A phenylalanine on a surface loop marks this site on ribulose-phosphate 3-epimerase from Candidatus Harrisonbacteria. Around it lie acidic side chains, threonines and small nonpolar patches, and the binder facing them is a nanobody. All structures and binding effects described here come from computation, not measurement.

Target sequence: MIVIPAINARSYEEAKKSLEIIASLREENLWTHIDVSNGTFNAVKSWGTPDEIKTLLENKAINVEIHLMVDYPETHIAEWIALSFVKRMIIHIETLSFNTFESIKDECDTRNIDCMLAITSITPPKALEPYINQCAYFQTLAVAPGESGQVFNKKVLETIAFLREKRSDATIEVDGGINRENAKWSKERGANIIVSASYILKAQNPVNAYRELKII

Starting nanobody: QVQLVESGGGSVQAGGSLRLSCVASGDTFRIAMMGWFRQAPGKEREGVAALLLRSGITYYADSVKGRFTVSLDNAKNTVYLQMNSLKPEDTALYYCAAWAPISSEWDPPDNVDYWGQGTQVTVSA

This is the structural model for those sequences.
């Protein structure tokens, strides 16, 4: 499995400590995942404005995916895709019209940034049908948007299988409540990428926890 | 603030149809979802159907799937509930509701930000 450690921090100092742990994984092509919420899509407001994240990550050899959990994402996208280390934008189908998706995807394509579509565990997989032929990157969110430490919702396994069946070449990411068992279930259904914060960053040995997930 | 006004309730025999309307006014920019809840006498208020205003994605209670359709007319800021094949157990006071943000459930009555006053639907055997 491809494993992307997430920075789940409430301050610059916490984010810096998380980044030090992530750097210790010694990956040649290192990625991190950053959750962004402003209280409009979910009740959570995340730490980390574009300027704060720029300060944290500029001059680091790291690729970043931004999980943009905001309503009207088209009004926020420009400041994130302007950051040179941002290689993937993750936007929720629940916040889009198809025309808005096309606009965001065009902006991402122009900058060679992956446009990944996220779906929550409560949204029926059928809602993905308009996007199947228009997008190669999908995320299934296994917990309520924006909160960390929540329990993995098994309903996402049906969505993973739906995506793999409908588009055999899709890149499918799973985010929320990851451990060894549900990472195995996700792989069995066709997931490629798992996102993990606490399983890795709060482990007694983060390197071992990371490698346990990676060998799945 | 958001104001919600329901209409279209009434009495009908089993197998009949009704269409409820909910007109939204005020600062609707802050609303992500609108939908319908119902409360029968002596029972808890339950979610019936909802939709996301921007994406048009719809959600339905299992008890109404295939019979009820929720829809939006953006030009009139109006959400409709088309109720077909009505059953006596559909008898309830129906409430329009509006909320944001999205939670782990699409129909959590405790997380609704705005309620309408309700419109009565009565289905006779």
């Amino acid at each position: 499995m491809i494993v992307i450690p997430a920075i789940n921090a409430r301050s610059y100092e916490e984010a810096k400590k998380s980044l030090e742990i992530i750097a210790s994984l010694r990956e040649e092509n290192l990625w991190t995942h950053i959750d962004v919420s402003n209280g409009t899509f979910n009740a959570v407001k995340s730490w980390g404005t574009p300027d704060e994240i720029k300060t944290l990550l500029e001059n680091k050899a790291i690729n970043v995916e931004i999980h943009l959990m905001v309503d009207y994402p088209e009004t926020h996208i420009a400041e994130w895709i302007a950051l040179s280390f941002v290689k993937r934008m993750i936007i929720h189908i629940e916040t889009l019209s198809f025309n808005t998706f096309e606009s965001i995807k065009d902006e991402c394509d122009t900058r060679n940034i992956d446009c990944m579509l996220a779906i929550t565990s409560i949204t029926p997989p059928k809602a993905l049908e308009p996007y199947i032929n228009q997008c190669a990157y999908f995320q299934t969110l296994a917990v309520a948007p924006g909160e960390s430490g929540q329990v993995f919702n098994k309903k996402v396994l049906e969505t993973i299988a739906f995506l793999r069946e409908k588009r055999s070449d899709a890149t499918i990411e799973v985010d929320g409540g990851i451990n060894r068992e549900n990472a195995k279930w996700s792989k069995e259904r066709g997931a490629n990428i798992i996102v993990s914060a606490s399983y890795i960053l709060k482990a007694q040995n983060p390197v071992n926890a990371y490698r346990e997930l990676k060998i799945i | 603030q958001v104001q919600l006004v329901e209409s279209g309730g009434g009495s009908v025999q089993a197998g009949g149809s009704l269409r409820l309307s909910c007109v939204a006014s005020g600062d609707t920019f802050r609303i992500a979802m609108m939908g319908w809840f119902r409360q029968a006498p002596g029972k808890e208020r339950e979610g019936v159907a909802a939709l996301l205003l921007r994406s048009g994605i719809t959600y339905y209670a299992d008890s109404v799937k295939g019979r009820f359709t929720v829809s939006l007319d953006n030009a009139k800021n109006t959400v409709y509930l088309q109720m077909n094949s009505l059953k006596p157990e559909d008898t309830a006071l129906y409430y329009c509701a509006a909320w944001a943000p999205i939670s782990s459930e699409w129909d959590p009555p405790d997380n609704v930000d705005y309620w309408g006053q309700g419109t009565q639907v009565t289905v006779s055997a």

Numbering is sequential along each chain, rather than following an antibody scheme. At the start, CDR3 meets that phenylalanine, target F41, while CDR2 stretches from target Y72 past E94 to A127. Each mutant is built on the running best, initially the starting nanobody, and all edits are to the binder.

## Mutant 1: R54A/S55T/P101Y

With R54A/S55T/P101Y, predicted binding gets far worse. In CDR2, R54 forms a salt bridge with target E74, hydrogen-bonds to target T100 and the T95 backbone, and lies against target Y72. Alanine can do little of this. S55 gives up its place at target E94, and CDR3's P101 its place at target N42 and A43, as no reliable pose emerges. The blame cannot be divided.

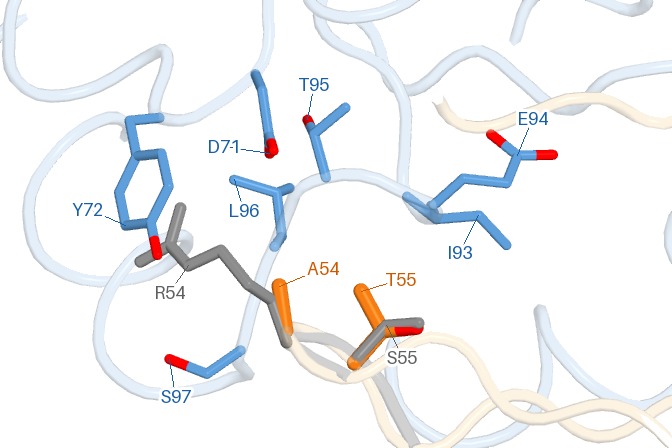
R54A/S55T laid onto the earlier pose near target Y72, E94 and T95, with old side chains gray, new ones orange and target residues blue. In every panel, a dashed line is a polar contact in that particular model; the text goes by what most predictions agree on, which may be fewer bonds.

## Mutant 2: S55T

The predicted outcome of S55T alone is a large loss of binding. Serine rests against target E94, whereas the threonine mutant has no dependable pose. Threonine keeps the hydroxyl and adds only a methyl branch, which suggests tight limits on space or loop shape here.

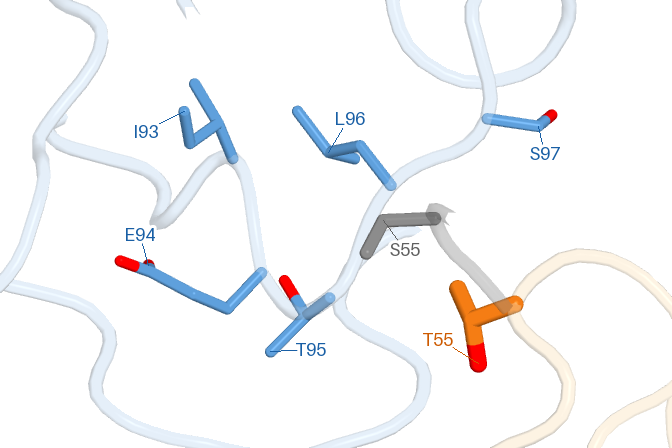
S55T beside target I93, E94 and T95.

## Mutant 3: R54L/A100T/P101V/I102K

R54L/A100T/P101V/I102K is predicted to perform far worse than the running best. Leucine cannot supply R54's charge or hydrogen bonds. In CDR3, lysine puts a charge where I102 lies against target F41, their backbones hydrogen-bonded, and the two preceding residues change too. Without a credible pose, these remain only possible causes.

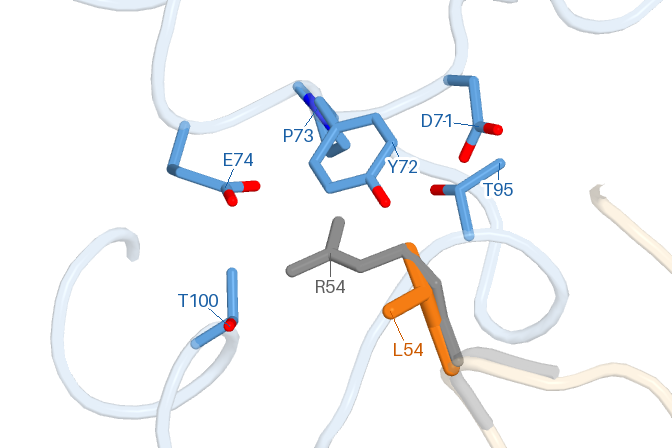
R54L laid onto the earlier pose near target Y72, E74 and T100.

## Mutant 4: Y59L/I102S/S104W

Swapped into the running best, Y59L/I102S/S104W impairs modelled binding. CDR2's Y59 covers target I122, T123 and P124 and hydrogen-bonds to T123; leucine retains only I122. S102 merely grazes target F41, and P101 leaves target N42 and A43. W104 newly reaches target F41, T120, I122 and P145, apparently too little compensation.

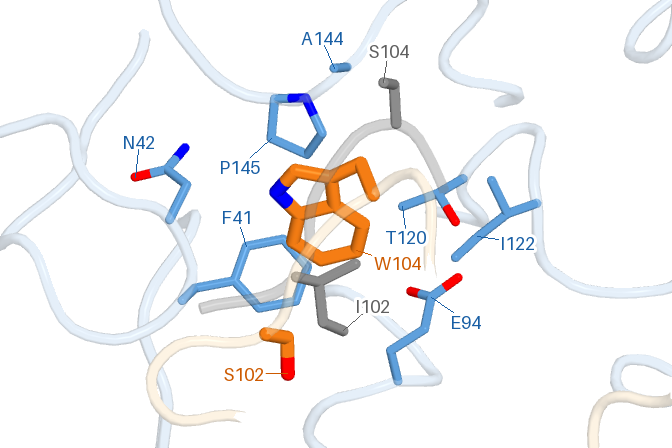
S104W and I102S near target F41, T120, I122 and P145.

## Mutant 5: A32R

On this prediction, A32R would make binding stronger. The CDR1 alanine hardly reaches target D71, while arginine lies against it and forms a salt bridge. That charge pairing probably explains the gain, despite P101 losing contact with target A43. The edit is carried forward.

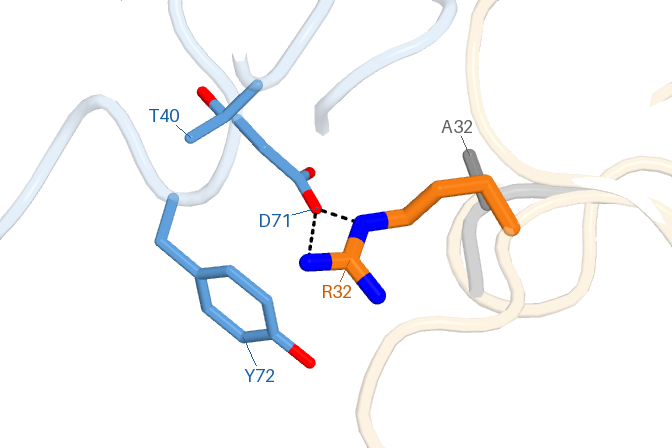
A32R near target D71 and Y72.

## Mutant 6: P101D/I102V/S103F/S104A

The predicted affinity of P101D/I102V/S103F/S104A increases. Where S103 only brushed the surface, F103 settles among target F41, M69, H92, T95, T120 and P145, a largely nonpolar hollow suited to a ring. D101 moves from target N42 to F41. V102 trades target F41, including the backbone hydrogen bond, and E94 for D71 and T95. A104 stays peripheral, and R32 packs less closely on target D71. Filling the hollow may help, but the four edits share the credit and all are kept.

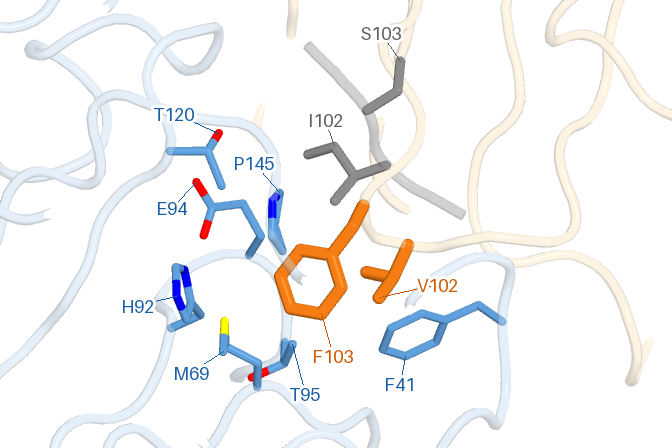
S103F and I102V near target F41, M69, H92 and P145, with the old binder laid onto the new pose.

## Mutant 7: D101E/F103W/E105L

When it comes to D101E/F103W/E105L, computed binding stays about where it was. W103 leaves target M69, H92, T120 and P145, lying instead on F41, D71, E94 and T95 with hydrogen bonds to the T40 and F41 backbone. L105 gains target I122, A144 and P145, E101 loosens from target F41, and V102 shifts to target N42 and A43. Gains and losses seem to cancel, and the running best stands.

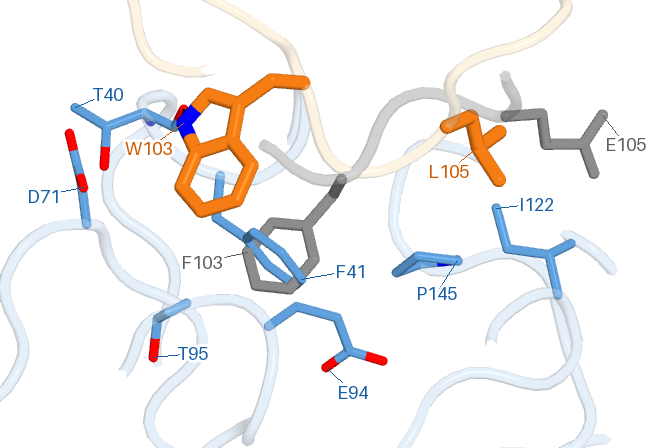
F103W and E105L near target T40, F41, I122 and P145.

## Mutant 8: I57G/Y59R/A104L

The expected outcome of I57G/Y59R/A104L is a large loss of binding. I57 spans target I93, E94, T123 and A127, and glycine has no side chain to cover them. The nanobody adopts a different pose, with R59 pairing with target E147 and L104 touching target A43 and V44. The new salt bridge apparently cannot replace the original CDR2 packing.

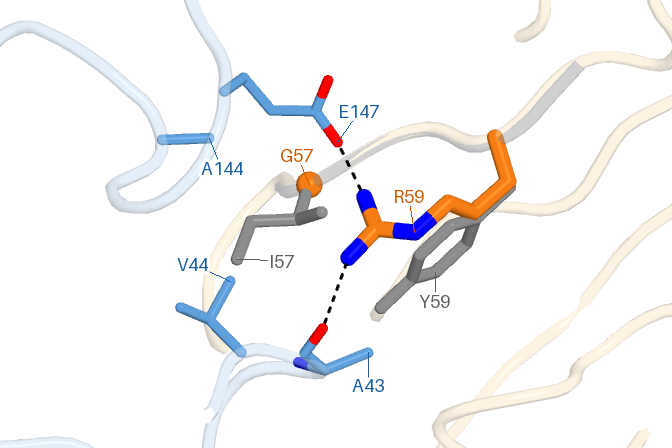
Y59R and I57G near target A43, A144 and E147, with the old binder laid onto the new pose.

## Mutant 9: R54S/I57S/Y59Q

R54S/I57S/Y59Q is computed to fall far below the running best. Three broadly engaged CDR2 residues become smaller, neutral and polar, and no trustworthy pose remains. Removing the charge facing target E74 together with the nonpolar cover around target T123 probably leaves too little to anchor the loop.

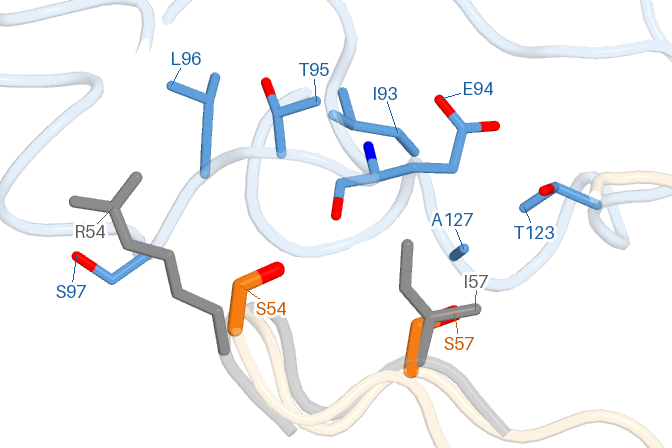
R54S and I57S laid onto the earlier pose near target E94, T95 and T123.

## Mutant 10: A100R/E105D/D107Y

Swapped into the running best, A100R/E105D/D107Y boosts predicted binding. CDR3 positions 100 and 107 make no lasting target contact before or after, and position 105 still only skims target I122. R32 regains its packing on target D71, but the edited residues' own contacts do not explain the gain. An effect on loop shape or overall charge is possible. All three are carried forward.

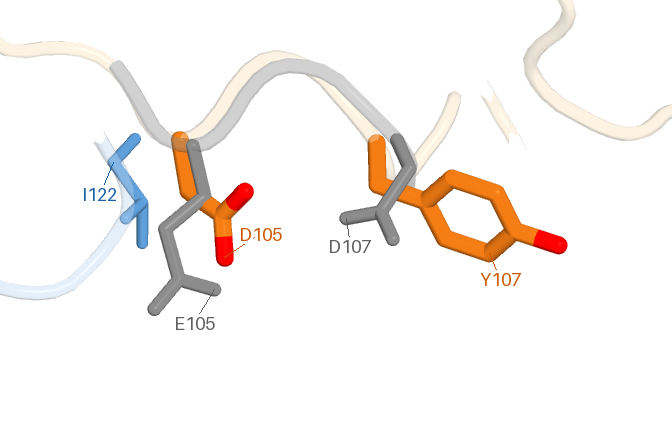
E105D and D107Y, with target I122.

## Mutant 11: I57F/D101S/F103L

On this prediction, I57F/D101S/F103L would make binding much weaker. The pose shifts, and F57 lies on target P124, K126 and A127, away from I93 and E94. L52 and S55 also lose target E94. S101 gives up D101's contact with target F41 and hydrogen bond to the N42 backbone, while L103 keeps only P145 of the target hollow. Both loops seem to be unseated.

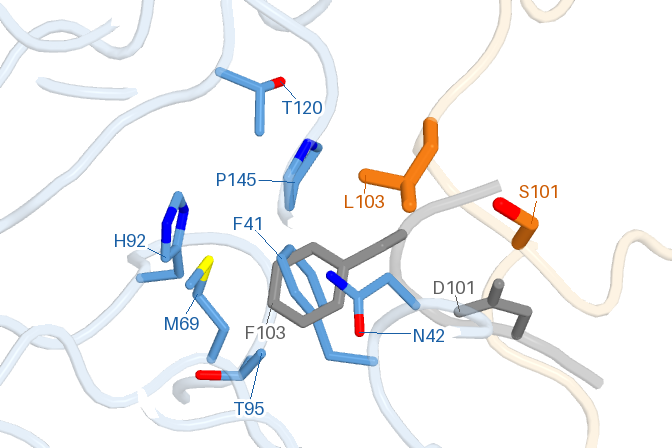
F103L and D101S near target F41, N42, M69 and H92.

## Mutant 12: F103L

With F103L alone, modelled affinity decreases. Leucine keeps target T120 and P145 and picks up F41 and E94, but loses M69, H92 and T95. Nonpolar character is evidently not enough: the longer, flat ring seems to fit the hollow better. The milder loss suggests that the previous mutant's other edits also did harm.

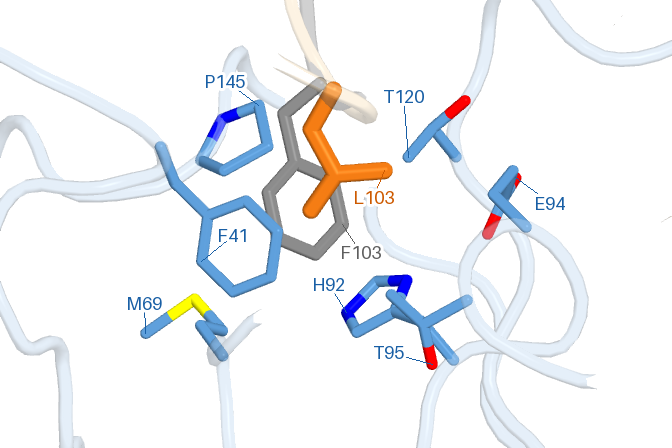
F103L near target M69, H92, T95 and P145.

## Mutant 13: R32N/R54H/R100M

With R32N/R54H/R100M, predicted binding gets worse. N32 scarcely meets target D71 and Y72, and H54 keeps only target Y72, to which it hydrogen-bonds. The salt bridges to target D71 and E74 both vanish, as expected of shorter, largely uncharged side chains. M100's new contact with target F41 does not appear to make up for them.

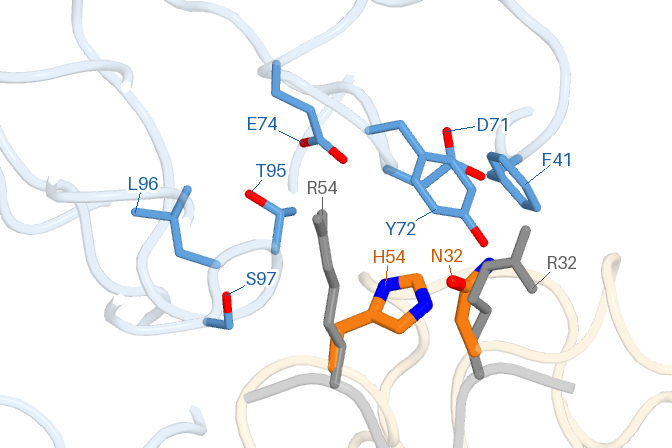
R54H and R32N near target D71, Y72 and E74.

## Mutant 14: R32W/S55P/I57P/Y59F

The computed outcome of R32W/S55P/I57P/Y59F is a steep loss of binding. Tryptophan cannot form the salt bridge with target D71, phenylalanine lacks the hydroxyl to bond with target T123, and two prolines may distort CDR2. No convincing pose is found, so the causes cannot be separated.

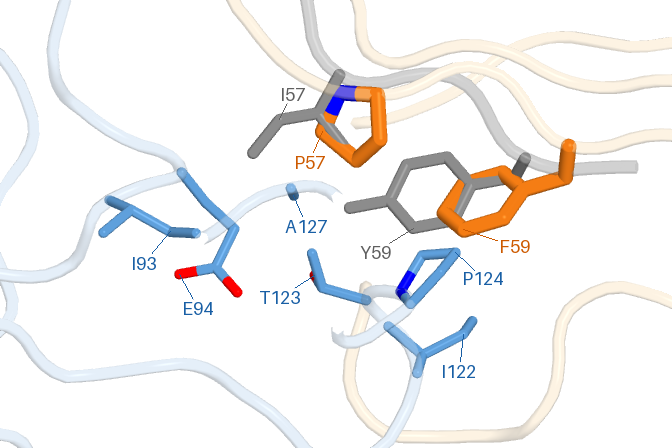
I57P and Y59F near target I93, T123 and P124.

## Mutant 15: R32H/L52G/F103Y/W106Y

R32H/L52G/F103Y/W106Y is predicted to perform far worse than the running best. H32 reduces the salt bridge with target D71 to a hydrogen bond, G52 abandons target E94, and Y106 loses a faint touch on target I122. Y103 leaves target M69, H92 and T95 for F41, I122 and A144, perhaps because its hydroxyl suits the hollow poorly. New backbone hydrogen bonds to target F41 do not rescue the combination.

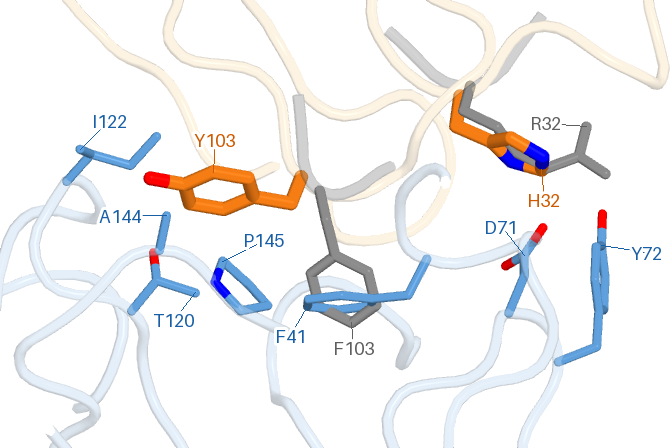
F103Y and R32H near target F41, D71 and I122.

## Mutant 16: R54Y/I57M/D101M/V102S

Introducing R54Y/I57M/D101M/V102S sharply impairs expected binding. Tyrosine cannot pair charges with target E74, and flexible methionines replace I57, near target I93, and D101, near target F41. Serine offers less surface than valine to target D71 and T95. The pose becomes uncertain, and no single edit can be blamed.

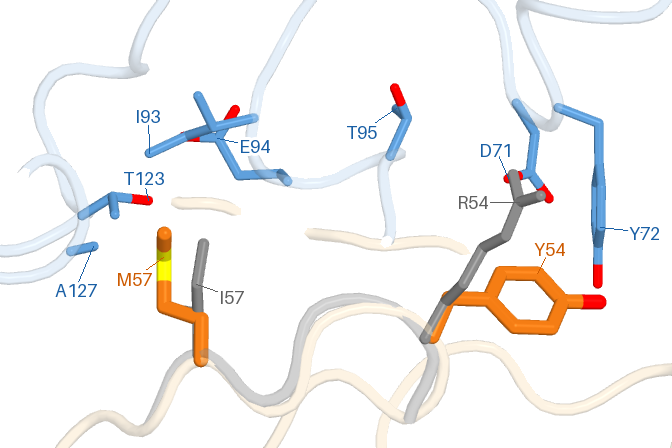
R54Y and I57M laid onto the earlier pose near target Y72, I93 and T123.

## Mutant 17: L52H/V102L/D105E

On this prediction, L52H/V102L/D105E would make binding far weaker. H52 still touches target E94, L102 moves there from target D71 and T95, and E105 gains a salt bridge with target K155. Yet the unedited Y59 loses target I122 and T123, including its hydrogen bond. Crowding around target E94 may displace CDR2.

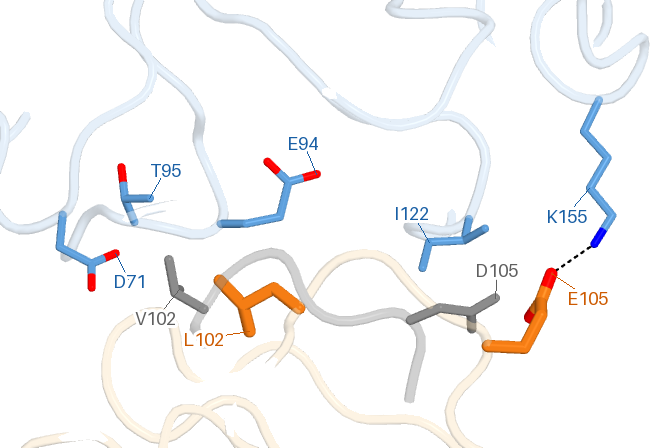
V102L and D105E near target E94, I122 and K155.

## What the target asks for

The best design is mutant 10, which combines A32R, P101D/I102V/S103F/S104A and A100R/E105D/D107Y. It is predicted to bind far better than the start, with a confidently modelled interface.

Final nanobody: QVQLVESGGGSVQAGGSLRLSCVASGDTFRIRMMGWFRQAPGKEREGVAALLLRSGITYYADSVKGRFTVSLDNAKNTVYLQMNSLKPEDTALYYCAAWRDVFADWYPPDNVDYWGQGTQVTVSA

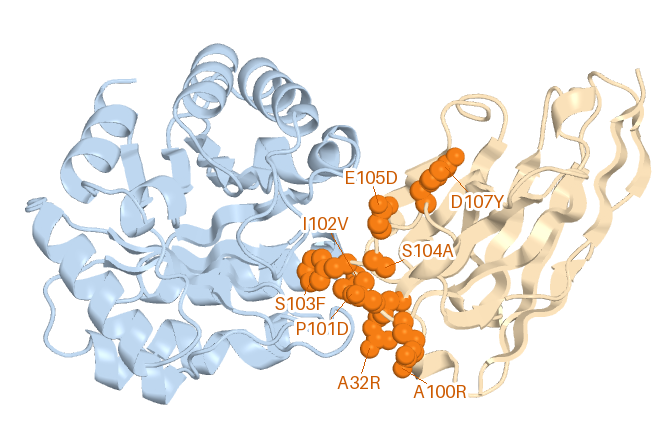
The final complex, with the target pale blue, the binder pale orange and side chains that differ from the start as orange spheres.

The predictions favor long, positive side chains at binder positions 32 and 54, facing target D71 and E74. In CDR2 they favor leucine at 52 and a small serine at 55 against target E94, a branched nonpolar residue at 57, and tyrosine at 59 to cover and hydrogen-bond to target T123. Every mutant that alters this loop fares worse, although only position 55 is tested alone.

In CDR3 they favor phenylalanine at 103, in the hollow lined by target M69, H92, T95, T120 and P145, supported by aspartate at 101 and a compact valine at 102. Tryptophan at 103 holds level in one combination, while leucine falls short. The predictions disfavor branching at 55, removing the interface arginines, and trading established CDR2 contacts for new salt bridges elsewhere.